An arginine just after the first residue of the target chain stood out at this site, a positive charge on an otherwise largely acidic stretch of strands and loops. The target was an ATP synthase F1 complex delta/epsilon subunit N-terminal domain-containing protein from Candidatus Kaiserbacteria bacterium, and the binder was an antibody Fv. All structures and binding effects described here came from computation, and none was measured.

Target sequence: MRCVISSPTNTDTYATLRSVILPTVRGTEQVLSGHAEYITRIDSGDVRLEAEDGTVEAVPVHNAICWVSAGEVRIIL

Starting binder: VH: EVQLVQSGAEVKKPGSSVKVSCKASGYGSDLALLHWVRQAPGQSLEWIGYIDSDEGEADYNQKFKNRATLTVDNPTNTAYMELSSLRSEDTAFYYCVNRNVVKYYWGQGTLVTVSS VL: DIQLTQSPSTLSASVGDRVTITCRASESINFYNAYRFTWFQQKPGKAPKLLMYATSKLQSGVPSRFSGSGSGTEFTLTISSLQPDDFATYYCQQRWNDKWSFGQGTKVEVK

Structure prediction before any mutation:
Amino acid sequence: MRCVISSPTNTDTYATLRSVILPTVRGTEQVLSGHAEYITRIDSGDVRLEAEDGTVEAVPVHNAICWVSAGEVRIIL
Amino acid sequence: EVQLVQSGAEVKKPGSSVKVSCKASGYGSDLALLHWVRQAPGQSLEWIGYIDSDEGEADYNQKFKNRATLTVDNPTNTAYMELSSLRSEDTAFYYCVNRNVVKYYWGQGTLVTVSS
Amino acid sequence: DIQLTQSPSTLSASVGDRVTITCRASESINFYNAYRFTWFQQKPGKAPKLLMYATSKLQSGVPSRFSGSGSGTEFTLTISSLQPDDFATYYCQQRWNDKWSFGQGTKVEVK
């Protein structure tokens, strides 16, 4: 699965992910491949990007909208 | 774990073109964002560009934008870097590089020699 | 495109020395892009080896004598006590809009 983090001036793409963990306003949400479509919001926290080999990067985000669709997580800053 | 195997060394004349292949094996179905980097002998690393294998879209270092072409053949899981209008300054090792969040997987490198 | 300039280009040092390498970006790298800043080590005839990522995080298997810091336009790699295995060329790298750039390299050689 993929995660794309976008702002008006910058786009970063993370490919070949096993999971994305979102620190949403409703609580921590894990997104796996095949996850149903939904939209949520992140106030502040770390988005955790897990590669297929178990390697994790934590990316801090603030005031973002998250859209999960078709095996992709879009994080709009 | 991804393994990247590149085509063999090439000797080219100035003004010609070279096409280097990079075949990904192991875990490869979501192998997006394959980068190309070169290094002339004894010189610094130089980023050429990347290709997104899912979209077939490429983006380039401005230095190479008019001479480099990056493509993928998804059925064979093979990427290609073509460099045209070759000059002696293009003599270098050319690497394909895959990045997995924080890990970097390098191809073995392809020496391209440009001489008359 | 963001240009990275390393200093010094060559550094002569002895085993046991504290070594500091600086990498300066042509544009301010916001807080977000500090997580895309990387250091590589390269020895002759070998592909670059990932040393540090996210500005200050050590790659697995890298000795703790290596450390990194930085923000904005200036980033540093420090070797607290140089060892024989550390004589190599060091490159900074950044990612921005999925594009990469590399510093020109710093060769650390025997004094």

Numbering runs sequentially along each chain, without an antibody scheme. The parent sequence means the best design at that point, on which each variant was built.

The first variant combined heavy Asn100Gln and Val101Phe in CDR-H3. Asn100 had grazed target Thr16, Ala51 and Asp53, while Val101 packed against target Ala51 and Glu57. The pair appeared detrimental to predicted binding. The complex could not be modelled with confidence, so crowding by the larger side chains remained only a guess.

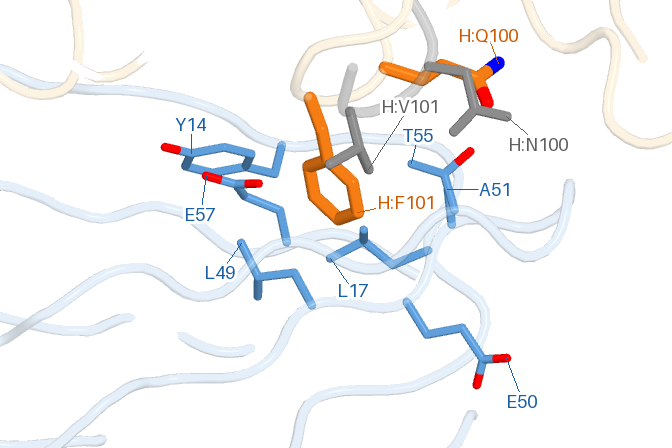
Heavy Val101Phe and Asn100Gln near target Tyr14, Ala51 and Glu57, with old side chains gray, new ones orange and target residues blue. In every panel, a dashed line is a polar contact in that particular model; only those that persist from model to model count as bonds in the text.

Heavy Tyr27Pro and Leu33Gln changed CDR-H1, where Tyr27 lay against target Thr16 and Glu52, and Leu33 against target Thr13. Following these mutations, the binder was predicted to bind less tightly. Pro27 made no lasting contact and Gln33 only brushed Thr13. Lost packing or a proline-constrained backbone could have been responsible.

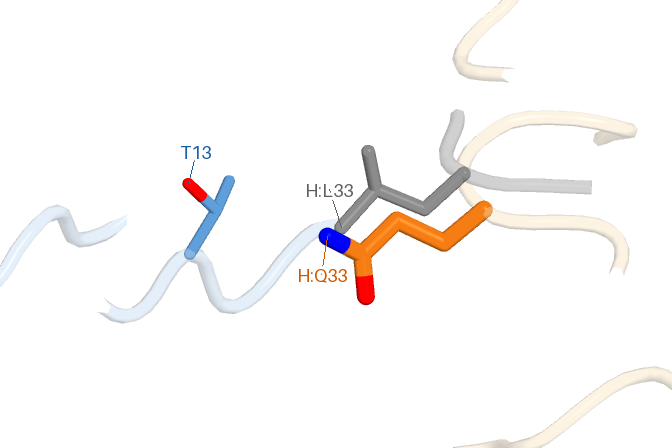
Heavy Leu33Gln beside target Thr13.

Heavy Tyr27Trp alone replaced that same ring over target Thr16 and Glu52. Relative to the parent sequence, it was predicted to be neutral for binding. Trp27 had no consistent target contact, which suggested that the tyrosine's packing was dispensable, at least with another aromatic in its place.

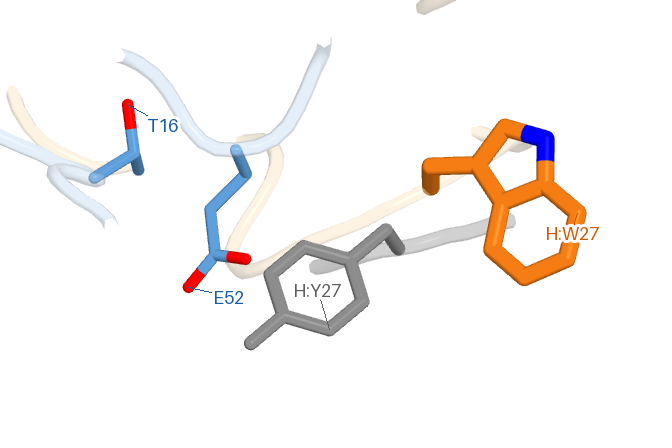
Heavy Tyr27Trp with target Thr16 and Glu52.

Heavy Asp54Glu in CDR-H2 came with light Phe37Leu in CDR-L1. Asp54 had formed a salt bridge with target Arg2, and Phe37 sat away from the target. The binder bearing both outperformed the parent sequence in the predictions, and both were carried forward. Glu54 kept the bridge and also packed against Arg2, plausibly thanks to its extra methylene. Leu37 made no contact, but nearby light Phe31 moved from target Pro60 to Ile5, Asn10 and Leu77, so either mutation could have helped.

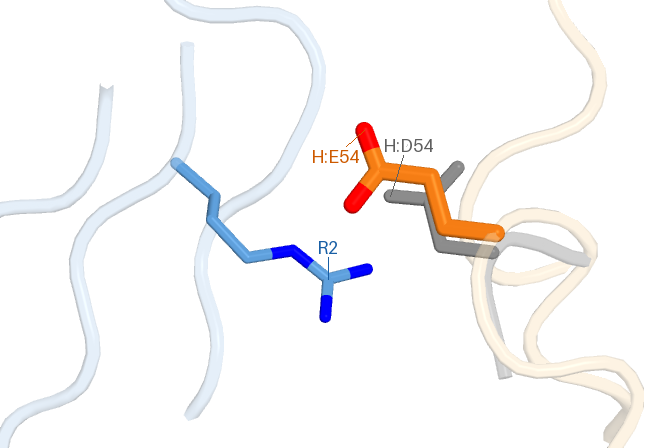
Heavy Asp54Glu beside target Arg2.

Heavy Val101Arg and light Arg36Thr replaced the valine on target Ala51 and Glu57 and a CDR-L1 arginine salt-bridged to target Asp12. They rendered the binder less potent in the predictions. Arg101 found a salt bridge with target Asp53, Thr36 hardly reached target Asn10 and Asp12, and the binding pose shifted. The new charge pair apparently could not make up for the contacts surrendered.

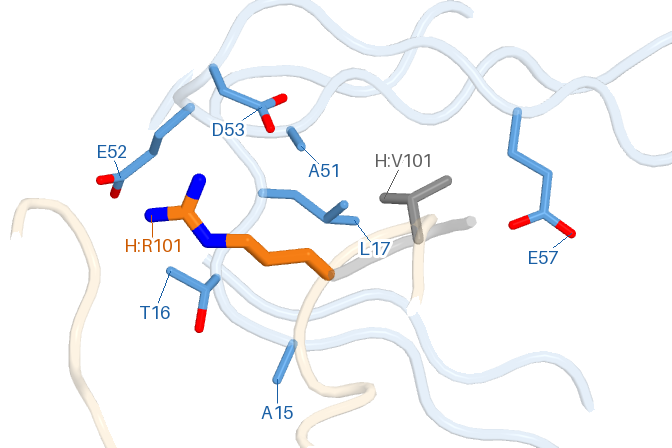
Heavy Val101Arg near target Ala51, Asp53 and Glu57.

Heavy Asp30Asn in CDR-H1 was paired with heavy Tyr105Ala in CDR-H3. In this parent sequence, Asp30 had no stable contact and Tyr105 only skimmed target Asp53. Where these mutations were made, predicted affinity was preserved. Asn30 brushed target Thr16 and Ala105 touched nothing consistently, so there had probably been little to lose.

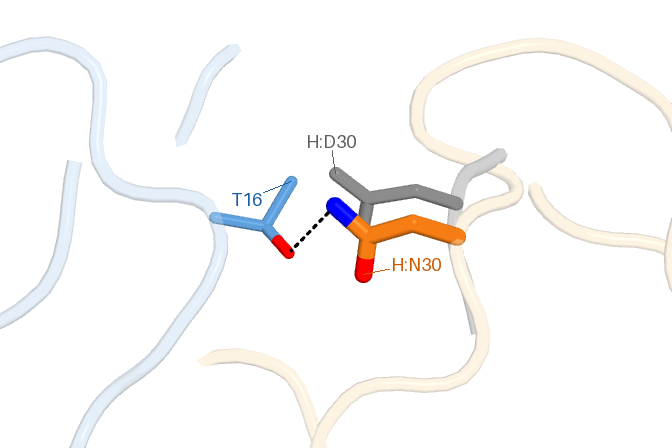
Heavy Asp30Asn beside target Thr16.

Light Arg36Tyr changed the arginine bridged to target Asp12, and light Thr55Ala changed a CDR-L2 residue clear of the target. The pair appeared beneficial to predicted binding and joined the parent sequence. Tyr36 packed on Asp12 and hydrogen-bonded to it and to target Asn10, while light Lys57 took over from light Arg95 in pairing with target Glu57. A ring with a hydroxyl seemed to supply reach and packing that threonine had lacked, although Ala55, still without contact, might have contributed indirectly.

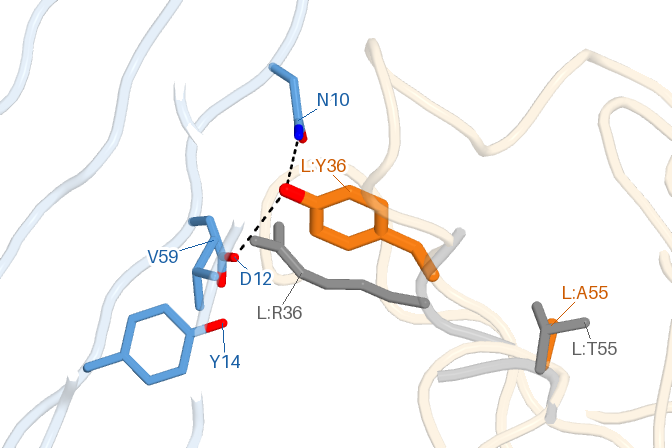
Light Arg36Tyr and Thr55Ala with target Asn10, Asp12, Tyr14 and Val59.

Heavy Ala32Glu altered a CDR-H1 residue that lightly touched target Arg2 and Ala15. Following this mutation, the binder was expected to bind less tightly. Yet Glu32 bridged to Arg2, packed on Ala15 and hydrogen-bonded to the backbone of target Thr16, while heavy Lys103 lost its bridge to target Asp53. These contacts did not readily explain the decline; fitting a long, charged side chain here may have cost more than it returned.

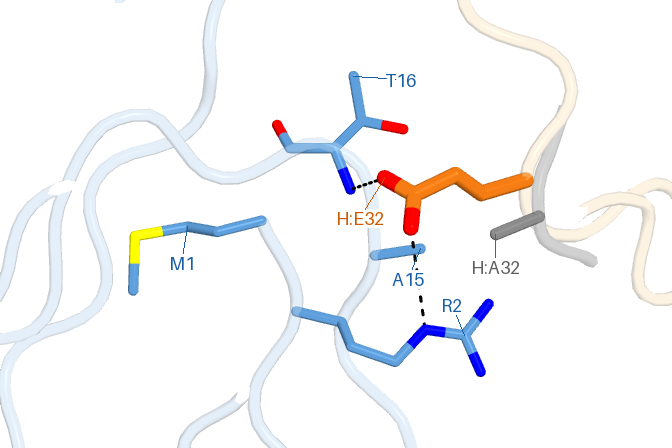
Heavy Ala32Glu with target Met1, Arg2, Ala15 and Thr16.

Heavy Ala32Gly removed the methyl group from that same spot beside target Arg2 and Ala15. Relative to the parent sequence, it was predicted to be strongly beneficial, and it was kept. Gly32 itself still made only slight contact, but its neighbours engaged: heavy Gly28 and Ser29 hydrogen-bonded through their backbones to target Glu52, and heavy Asp30 packed against Arg2. The gain came despite the loss of salt bridges from heavy Glu54 and Lys103. Glycine probably gave CDR-H1 the room or backbone freedom to settle against the target.

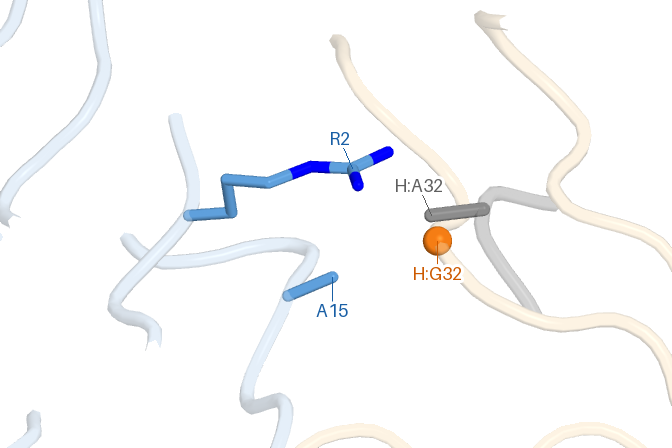
Heavy Ala32Gly beside target Arg2 and Ala15.

Heavy Asn100Phe was combined with light Arg95Tyr in CDR-L3. Asn100 had hydrogen-bonded to target Asp53, while Arg95 bridged to target Asp12 and hydrogen-bonded to target Tyr14. The binder bearing both fell far short of the parent sequence in the predictions. Phe100 packed against target Thr16, Ala51 and Asp53, Tyr95 scarcely met Asp12, and heavy Ser29 lost its bond to target Glu52. Aromatic bulk seemed a poor substitute for polar partners to these aspartates, though neither mutation was tested alone.

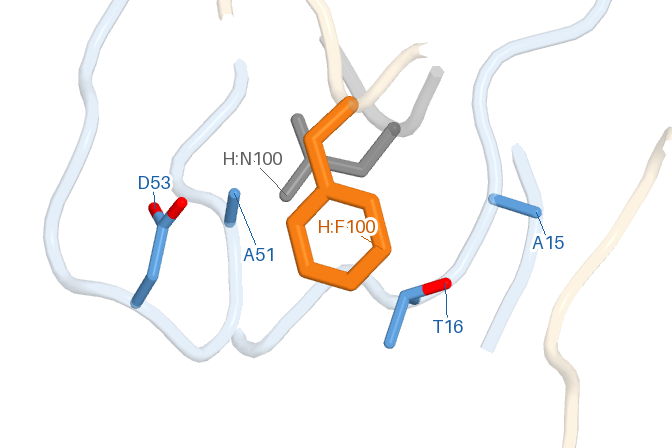
Heavy Asn100Phe with target Ala15, Thr16, Ala51 and Asp53.

Heavy Tyr105Phe deleted a hydroxyl that by then hydrogen-bonded to target Asp53. It rendered the binder neither more nor less potent in the predictions. Phe105 made no lasting contact and heavy Asn100 also released Asp53, but heavy Lys103 regained its salt bridge there, perhaps in compensation.

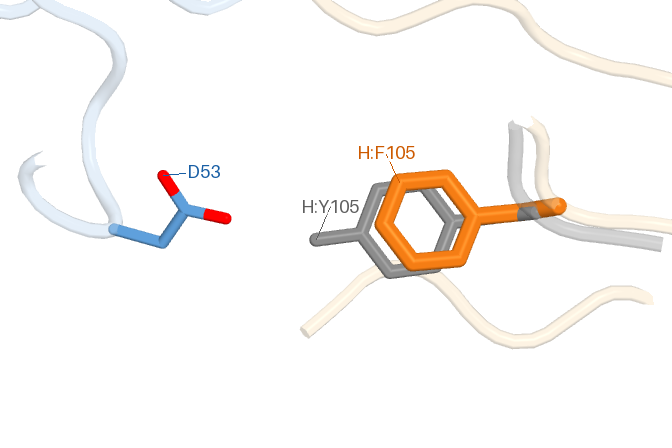
Heavy Tyr105Phe near target Asp53.

Light Tyr32Phe changed a CDR-L1 ring that only grazed target Pro60. Where this mutation was made, modelled affinity held steady. Phe32 packed against target His62, and the hydroxyl had apparently added little.

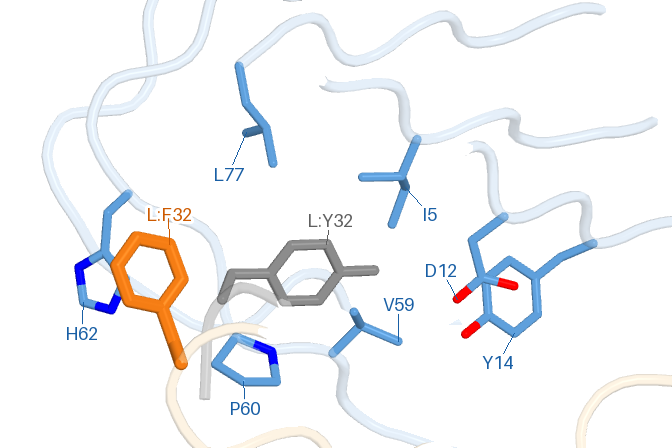
Light Tyr32Phe near target Pro60 and His62.

Heavy Gly32Val came with light Asn33Arg. The glycine lay beside target Arg2 and Ala15, and Asn33, in CDR-L1, had no regular contact. Together they appeared severely detrimental to predicted binding. Val32 packed on Ala15 and Arg33 on target Pro60, but heavy Gly28 and Ser29 lost their bonds to target Glu52, and heavy Asp30 its packing on Arg2. This reversal of the glycine's gains suggested that valine had displaced the loop, without clearing Arg33 of a role.

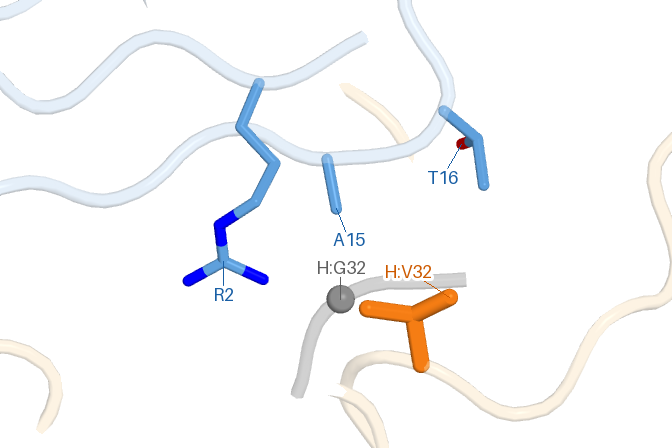
Heavy Gly32Val with target Arg2, Ala15 and Thr16.

Heavy Lys103Leu and light Trp96Thr replaced a CDR-H3 lysine skimming target Asp53 and Thr55, and a CDR-L3 tryptophan resting on target Asn10. Following these mutations, the binder was predicted to bind about as tightly as the parent sequence. Leu103 packed on Thr55, Thr96 kept only a light touch on Asn10, and heavy Arg99 gained a bridge to target Asp12. Gains and losses may have cancelled.

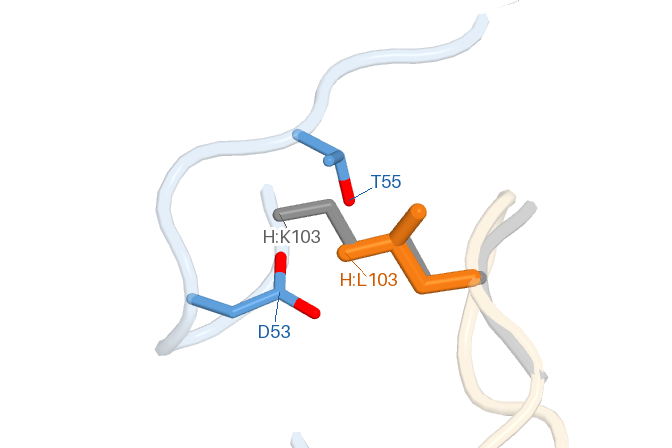
Heavy Lys103Leu with target Asp53 and Thr55.

Heavy Tyr27Arg was then paired with heavy Lys103Leu. Tyr27 now only brushed target Thr16 and Glu52, as Lys103 did target Asp53 and Thr55. Relative to the parent sequence, the pair was predicted to be detrimental. Arg27 made no stable contact and Leu103 stayed marginal. Heavy Glu54 and Glu55 bridged to target Arg2, but the CDR-H1 backbone bonds to Glu52 disappeared. Since Leu103 had been tolerated in another pairing, Arg27 was the likelier cause, perhaps by unsettling its loop.

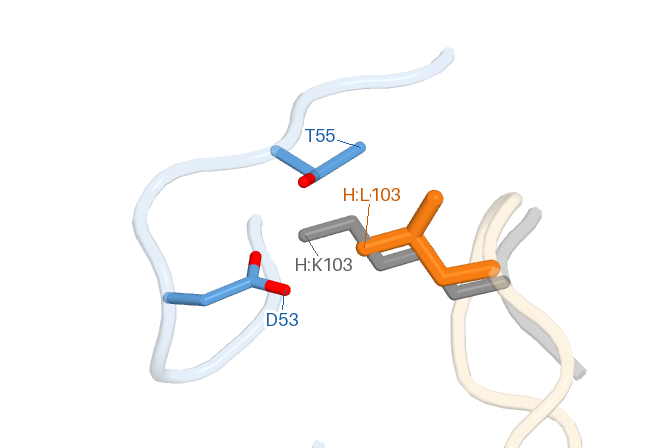
Heavy Lys103Leu near target Asp53 and Thr55.

Heavy Asp30Val replaced a residue that now packed against target Met1 and Arg2, bridged to Arg2 and bonded through its backbone to target Thr16. The binder bearing it underperformed the parent sequence by a wide margin in the predictions. Val30 merely packed on Thr16, and the neighbouring backbone bonds to target Glu52 were lost. Asparagine had been tolerated before Gly32 arrived, so the aspartate probably became an anchor only once the loop had settled, although valine was also the harsher substitution.

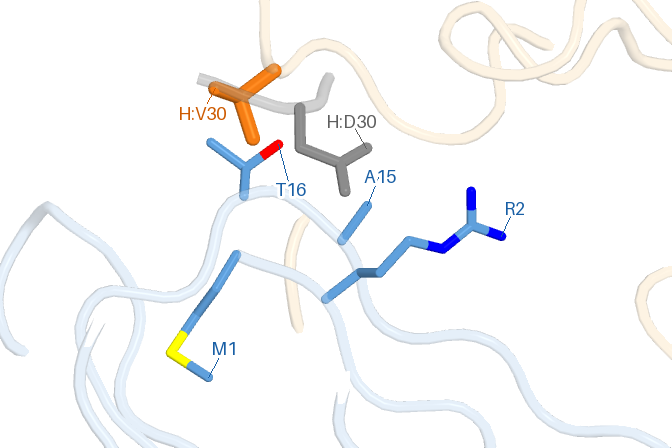
Heavy Asp30Val with target Met1, Arg2, Ala15 and Thr16.

Light Phe31Leu and Trp96Val shrank aromatics that lay against target Ser7 and Leu77, and target Asn10, respectively. They left the binder's predicted potency essentially unchanged. Leu31 packed on Asn10 and Val96 just touched it, while light Tyr32 covered Ser7 and light Asn97 bonded to the backbone of target Thr9. Neighbouring residues seemed able to share out the work.

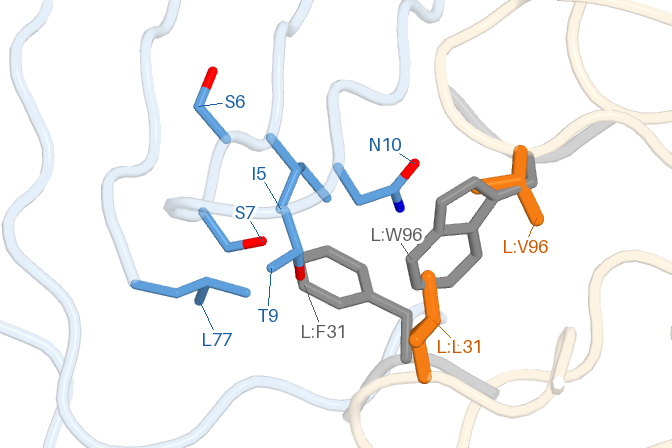
Light Phe31Leu and Trp96Val with target Ser7, Thr9, Asn10 and Leu77.

Heavy Tyr27Asp and Gly32Ser changed CDR-H1 residues in slight contact with target Thr16 and Glu52, and target Arg2 and Ala15, respectively. Where both were made, predicted affinity dropped sharply. Asp27 had no lasting contact, and Ser32 grazed Arg2, Ala15 and Thr16. Again the backbone bonds to Glu52 and the packing of heavy Asp30 on Arg2 vanished. Even a small side chain at heavy 32 may have obstructed the loop, though Asp27 could also have disturbed it.

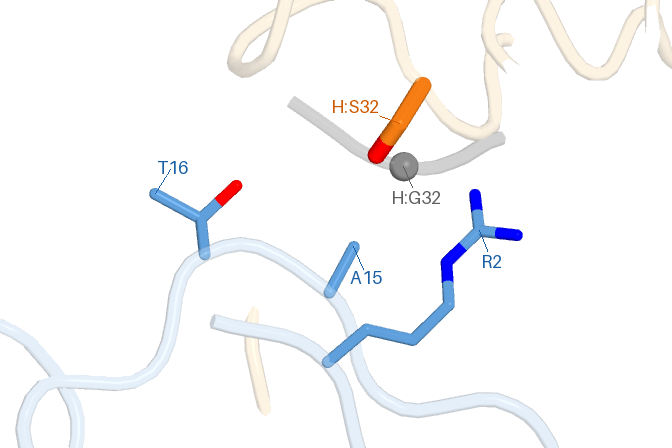
Heavy Gly32Ser with target Arg2, Ala15 and Thr16.

The best design overall carried heavy Ala32Gly and Asp54Glu with light Arg36Tyr, Phe37Leu and Thr55Ala. It was predicted to bind far better than the starting binder, with a confidently modelled interface.

Final binder: VH: EVQLVQSGAEVKKPGSSVKVSCKASGYGSDLGLLHWVRQAPGQSLEWIGYIDSEEGEADYNQKFKNRATLTVDNPTNTAYMELSSLRSEDTAFYYCVNRNVVKYYWGQGTLVTVSS VL: DIQLTQSPSTLSASVGDRVTITCRASESINFYNAYYLTWFQQKPGKAPKLLMYAASKLQSGVPSRFSGSGSGTEFTLTISSLQPDDFATYYCQQRWNDKWSFGQGTKVEVK

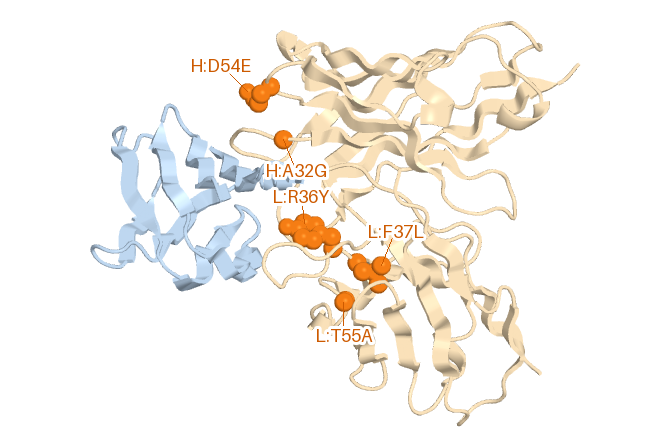
The whole final complex, with the target pale blue, the binder pale orange and side chains that differ from the start as orange spheres.

For this target, the predictions favored a closely seated CDR-H1: glycine at heavy 32, aspartate at heavy 30 facing target Arg2, and the backbone of heavy 28 and 29 bonded to target Glu52. Heavy Asp52 also paired with Arg2, and heavy 27 did best as an aromatic despite its slight contact. In CDR-H3, the favored designs kept a small polar Asn100 beside target Asp53 and a compact Val101 against target Tyr14, Ala51 and Glu57. Around target Asp12 they used light Arg95 for charge and light Tyr36 for packing and hydrogen bonding, although evidence for these and the CDR-H3 pair came from double mutations. Heavy 103 and 105 and light 31, 32 and 96 tolerated the substitutions tried in at least one variant.

The predictions argued against any side chain at heavy 32, bulk at heavy 100 and 101, and giving up the polar partners of target Arg2 and Asp12. Extra salt bridges appeared in several variants predicted to be weaker, and they did not rescue a design whose CDR-H1 had lost its backbone bonds to the target.